Substitutions in a nanobody modelled against an ABM domain-containing protein

The surface covered by the binder comprised a helical stretch, adjacent strands and nearby loops of an ABM domain-containing protein from Hyphomicrobiales. The binder was a 124-residue nanobody (VHH). Every structure and every effect on binding described here was a computational prediction, not a measurement.

Target sequence: MQSKVIELVSFSLKPSADPGAFLSDNAAVEAFCRGQEGFVSRRLSRDDNGGWVDCVEWESMEAAQAAAKAIGKAEGVGPWLAAIDMDGLAMRHLTVQAAL

Starting nanobody sequence: DVQLVESGGGLVHPGGSLRLSCAASGRDFRFYIVGWFRQAPGKDREFVAAIRISRSSTYYADSVQGRFTISRDNDKNSVYLQMNSLKPEDTAVYYCAARFIFVYGFSENDFAYWGRGTQVTVSS

Computed backbone of the complex, before any changes:
Amino acid sequence: MQSKVIELVSFSLKPSADPGAFLSDNAAVEAFCRGQEGFVSRRLSRDDNGGWVDCVEWESMEAAQAAAKAIGKAEGVGPWLAAIDMDGLAMRHLTVQAAL
Amino acid sequence: DVQLVESGGGLVHPGGSLRLSCAASGRDFRFYIVGWFRQAPGKDREFVAAIRISRSSTYYADSVQGRFTISRDNDKNSVYLQMNSLKPEDTAVYYCAARFIFVYGFSENDFAYWGRGTQVTVSS
């Protein structure tokens, strides 16, 4: 039995990016996630300082890695990705130890 | 499709230098990490160095740290590996490879796109 995994991605948007457009473009990422084997849930959040966190739960590390390999080819996600300041992007994978 | 083409391999004496080039085509590589693996005869393919195309973040295997320098020219969609202080142990086929930025790890299986390889031979 594989442990569930949290994929935690933190980032800022490029200075030129419009957060409203970014949220509108997020629909393509939602569609992508729903189509991925092993997807459990996702929360895209923002703090008061322009920091963003995309928190995605996967059934396994294998599912998380397969999705990471696939998203670059996914239809419609380009504008969403293009808004991100990739220079500051950080990603962690966390094995779930307890859940309710 | 993504294509990666290596060049710059050859024969060099120990202590010498060589510069490898990897030309990329067929995809916007700003979302990728591009790097180099090598395979010596009878050994598994091993990670050498990588660079994040969107910025100059670099990653090196311990065995080449301080001797090799990876760099990029985004206008030419190219990545370069400057290899200095070459040793006979550096003899291998060198492969250019690319990995999407959200994939973690520097194992062979983490990289989706591969070149055909270029031979580097370090011998007297």

Residues were numbered sequentially along each chain, not by an antibody scheme. All substitutions were in the nanobody, and each step was made on, and compared with, the parent, meaning the best design up to that point.

Step 1. Y104S altered CDR3 of the starting design, which could not be placed reliably on the target, so Y104 had no assignable contacts. The substitution was flagged as a large predicted affinity gain and was carried forward. S104 hydrogen-bonded to target Q65 and H93, with a backbone hydrogen bond to Q65 as well. A small hydroxyl side chain probably fitted between these polar residues where a bulky ring could not.

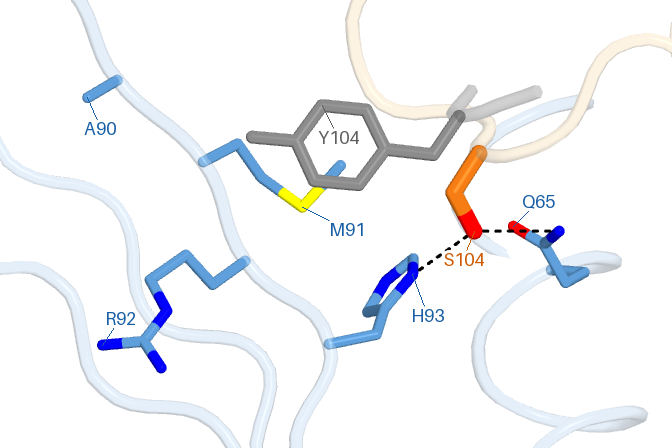
Y104S near target Q65, M91 and H93, with the old side chain in gray, the new one in orange and target residues in blue. The close-ups each come from a single predicted structure, whose polar contacts are dashed; some don't hold up in repeat predictions, and the text doesn't count them.

Step 2. S54T+F100I+F102S replaced a CDR2 serine resting against target M86 and two CDR3 phenylalanines: F100 lay on target I71 and G72, and F102 among target V9, A68, L81, L89 and M91. The variant was judged strongly detrimental to predicted binding. No reliable binding mode remained. Removing both rings from a hydrophobic surface was the likely cause, although no substitution was isolated.

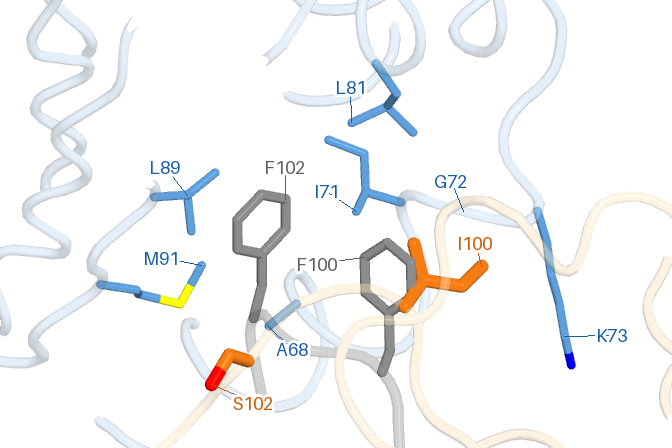
F102S and F100I with target A68, I71, G72, L81, L89 and M91.

Step 3. I33V+I53Y+A112E changed one residue in each CDR, none in persistent contact with the target. Modelled binding rose, and the variant became the parent. E112 formed a salt bridge with target K73, and binder F100 now also reached target L81, while V33 and Y53 made no lasting contact. The charge pair was a plausible contributor, but the gain belonged to the set.

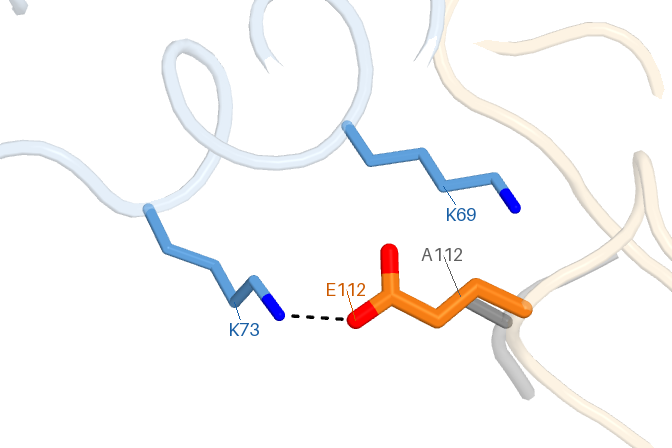
A112E with target K69 and K73.

Step 4. F102Y added a hydroxyl to the ring lying among target V9, A68, L81 and L89. It was flagged as a large predicted affinity loss. Y102 retained V9 and A68 and met target I71, but lost both leucines. This hydrophobic site probably accommodated the polar tip poorly, displacing the ring.

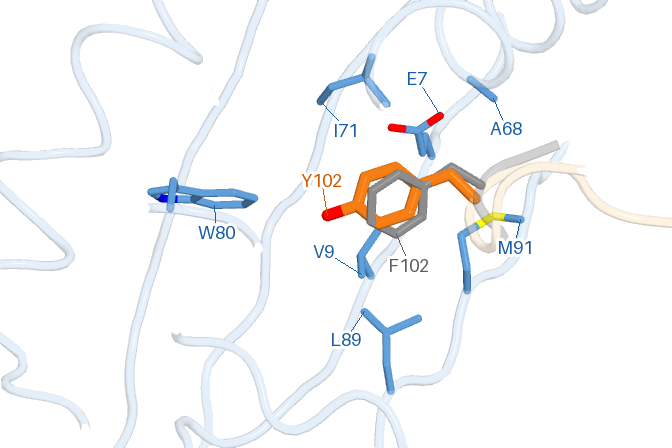
F102Y with target V9, A68, I71, L89 and M91.

Step 5. N109E changed a CDR3 residue whose backbone hydrogen-bonded to target K69. The computed effect was inconsequential, and the parent was retained. E109 made the same bond and gained no salt bridge. A main-chain contact would be expected to depend little on the side chain.

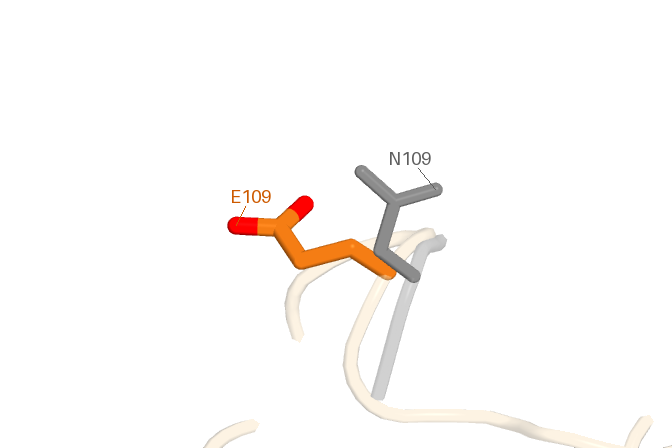
N109E, with no target residue near enough to be drawn.

Step 6. In F31N+R52Q+I101M, the original F31 (CDR1) touched target L81 and M86, R52 (CDR2) hydrogen-bonded to the backbone of target M86 and L89, and I101 (CDR3) leaned on M86. Modelled binding dropped sharply. The complex could no longer be predicted with confidence. All three positions bordered M86, and exchanging the F31 ring for a small amide may have been costly, but their effects could not be separated.

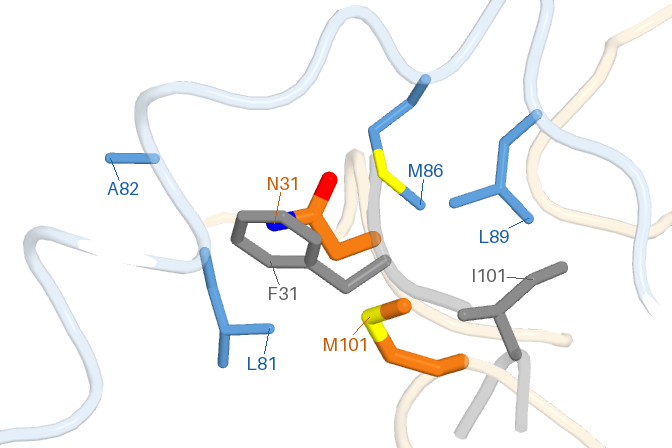
I101M and F31N with target L81, A82, M86 and L89.

Step 7. S104T added a methyl group to the serine that hydrogen-bonded to target Q65 and H93 and sat against the H93 ring. The flag was a large predicted loss of affinity. T104 only grazed target Q65, M91 and H93, and the hydrogen bonds disappeared. A hydroxyl alone was thus insufficient; the extra bulk probably disturbed its placement.

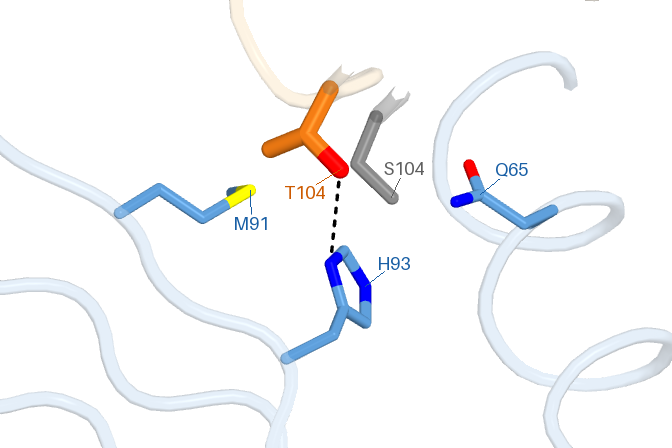
S104T with target Q65, M91 and H93.

Step 8. S104Q put a longer polar side chain in place of the same serine between target Q65 and H93. The computed verdict was strongly detrimental. Q104 lay against target M91 and H93 and hydrogen-bonded to H93, while binder Y53 gained contact with target D87. The bonds to Q65 were lost, suggesting that glutamine was too long to link both partners.

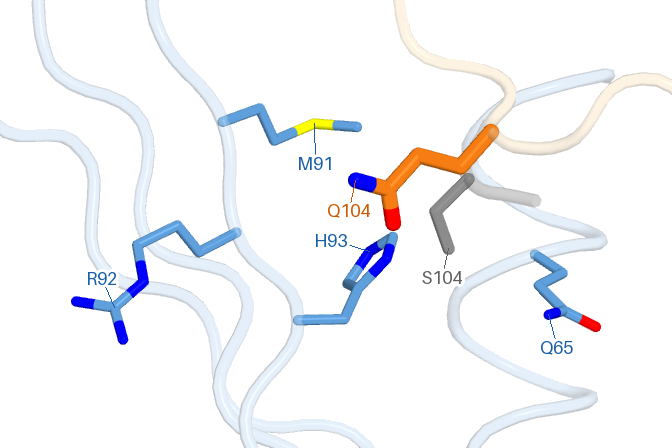
S104Q with target Q65, M91, R92 and H93.

Step 9. I101L+S104K+D110M replaced the isoleucine on target M86, the serine bonded to target Q65 and H93, and a CDR3 aspartate that skimmed target Q65 and K69. Predicted binding fell steeply, and the nanobody had no dependable placement. A long, charged lysine at 104 was a likely liability given the preceding steps, though the other substitutions could have contributed.

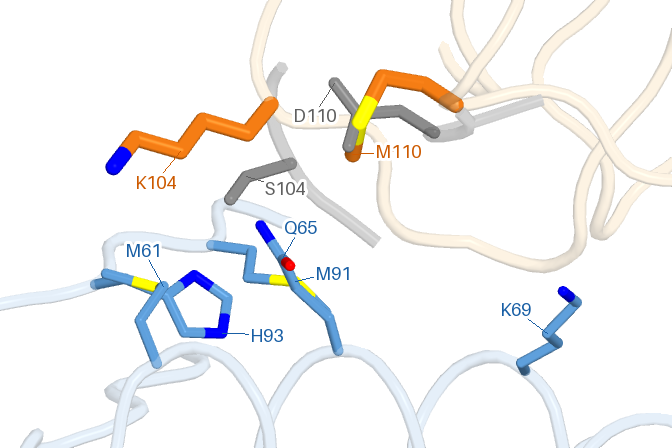
S104K and D110M with target Q65, K69, M91 and H93.

Step 10. R30E+S54H+S104V changed a CDR1 arginine close to the like-charged target K14, a serine in marginal contact with target M86 and D87, and the serine bonded to target Q65 and H93. The set was flagged as a predicted affinity loss. E30 formed a salt bridge with K14, and H54 settled against D87. V104 kept the backbone bond to Q65 but lacked the side-chain hydrogen bonds, a loss that may have outweighed the new contacts.

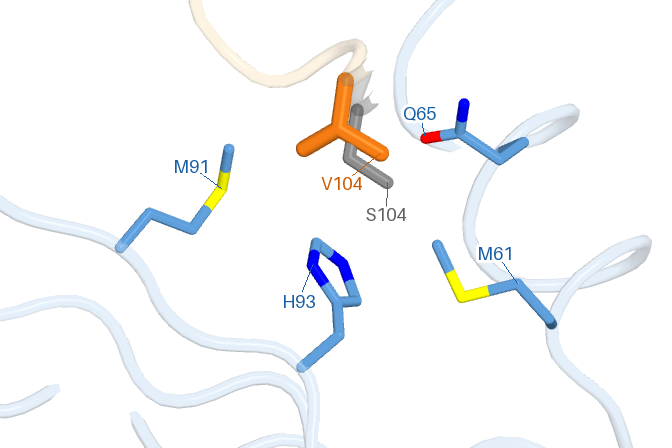
S104V with target M61, Q65, M91 and H93.

Step 11. F31Y+R52Q+D110E altered the ring on target L81 and M86, the arginine bonded to the backbone of target M86 and L89, and the aspartate at the fringe of target Q65 and K69. The computed verdict was beneficial, and the variant became the parent. Y31 preserved the ring's contacts and added a hydrogen bond to the backbone of target A82. Q52 had no persistent contact, E110 remained peripheral, and binder Y53 took over from I101 against M86. The new hydrogen bond may have helped, although it was not tested alone. The bonds from R52 appeared dispensable here, suggesting that R52Q alone did not explain step 6.

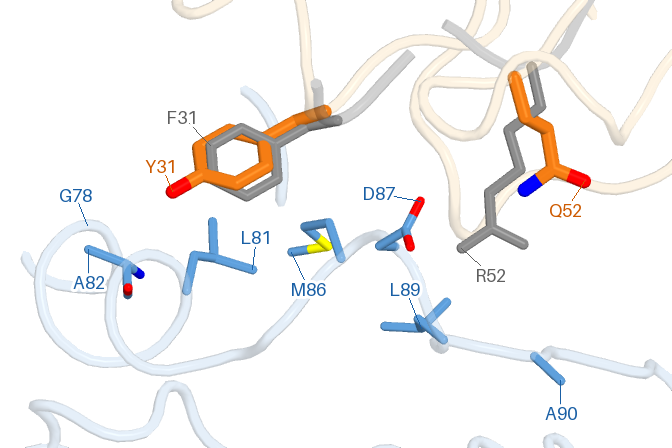
F31Y and R52Q with target L81, A82, M86, D87 and L89.

Step 12. F102N exchanged the ring among target V9, A68, L81 and L89 for a small amide. Modelled binding dropped sharply, and no trustworthy complex emerged. Together with F102Y, this suggested that the site needed a side chain both large and nonpolar.

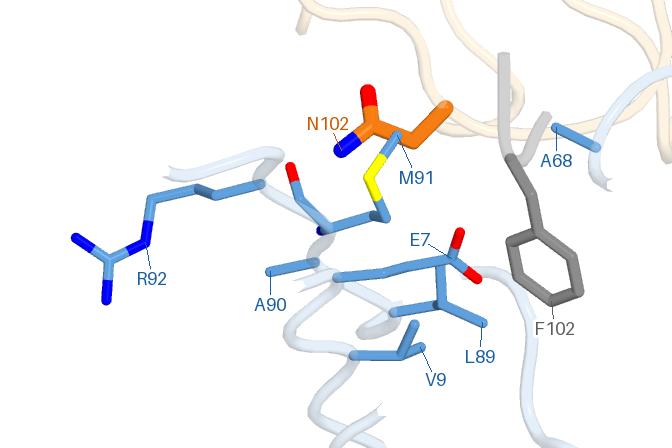
F102N overlaid on the parent's pose, with target V9, A68, L89 and M91.

Step 13. F100N+F102G+S104Y removed the ring on target I71, G72 and L81, the ring among target V9, A68, L81 and L89, and the serine bonded to target Q65 and H93. A large predicted affinity loss was flagged. The binding mode became uncertain, consistent with stripping out the hydrophobic centre while restoring the starting tyrosine.

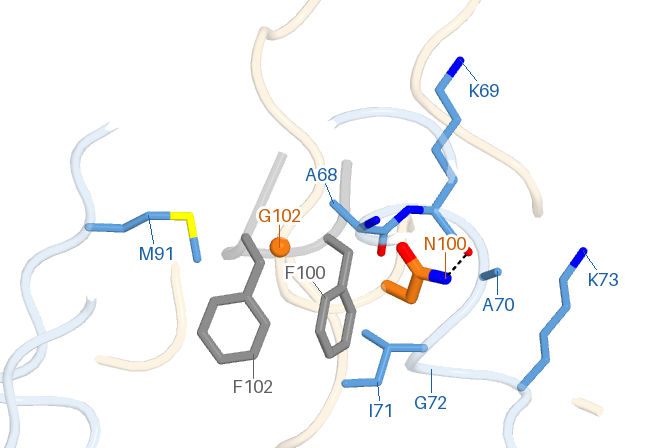
F102G and F100N with target A68, I71, G72 and M91.

Step 14. F100Q+S104Y+N109K replaced the phenylalanine on target I71, G72 and L81, the serine at target Q65 and H93, and the asparagine whose backbone bonded to target K69. The prediction was strongly detrimental. No reliable placement was found even with binder F102 intact. Reversing step 1 might have sufficed, leaving the other effects unresolved.

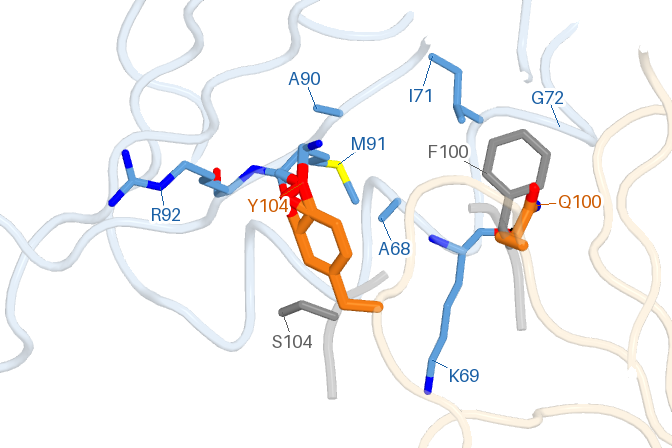
F100Q and S104Y with target A68, I71, G72 and M91.

Step 15. R27Q+F102Y+V103I changed a CDR1 arginine lying along target K73, the ring among target V9, A68, L81 and L89, and a CDR3 valine against target A68 and K69. Modelled binding fell markedly, and the interface could not be confidently defined. F102Y, already unfavorable alone, was the likeliest cause, so little could be concluded about the other two.

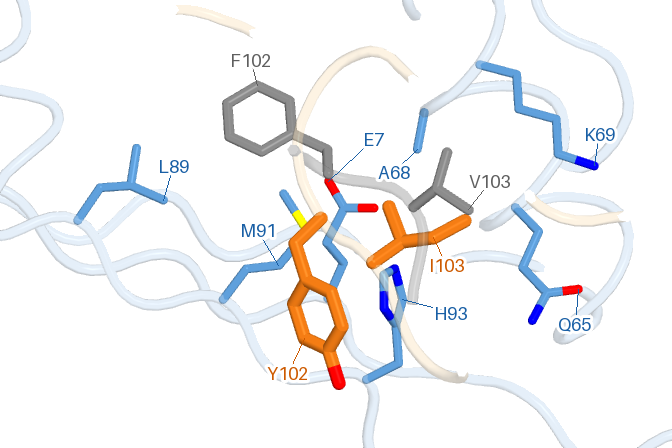
F102Y and V103I with target A68, K69, L89 and M91.

Step 16. R27Y+Y31K+F100N replaced the arginine along target K73, the tyrosine contacting target L81, A82 and M86, and the phenylalanine on target I71, G72 and L81. The set was flagged as a large predicted affinity loss. Y27 made no lasting contact, K31 only brushed M86, and N100 hydrogen-bonded to the backbone of target A68. Binder Y53 left M86, and binder R30 no longer lay near target K14. The new hydrogen bond probably could not compensate for losing the aromatic contacts.

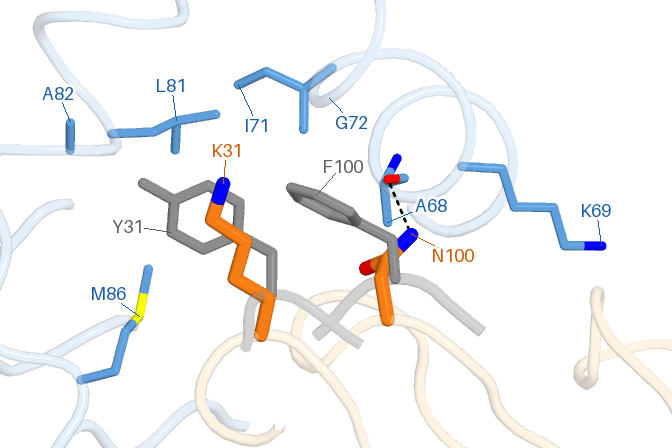
F100N and Y31K with target A68, I71, G72, L81, A82 and M86.

The best design overall came from step 11 and carried F31Y+I33V+R52Q+I53Y+Y104S+D110E+A112E. Its interface was modelled with confidence, and its predicted binding was far better than that of the starting design.

Final nanobody sequence: DVQLVESGGGLVHPGGSLRLSCAASGRDFRYYVVGWFRQAPGKDREFVAAIQYSRSSTYYADSVQGRFTISRDNDKNSVYLQMNSLKPEDTAVYYCAARFIFVSGFSENEFEYWGRGTQVTVSS

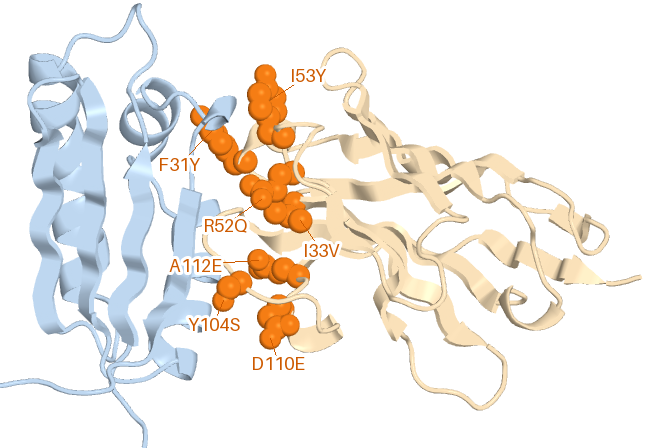
The whole final complex, with the target in pale blue, the nanobody in pale orange and side chains differing from the start as orange spheres.

The predictions favored a binder that covered the target's hydrophobic patch with aromatic rings and met its polar edge with a small hydrogen-bonding residue. Single substitutions gave the firmest support to two binder positions: phenylalanine at 102, among target V9, A68, L81 and L89, and serine at 104, linking target Q65 and H93. Combined substitutions also pointed to phenylalanine at 100 over target I71, G72 and L81, tyrosine at 31 against target L81, A82 and M86, and glutamate at 112 opposite target K73. Binder R27, Y53 and V103 supplied further contacts, and position 109 bonded through its backbone, accepting asparagine or glutamate. The changes to avoid, according to the predictions, were added polarity at 102, anything larger than serine at 104, and loss of the rings at 31 and 100.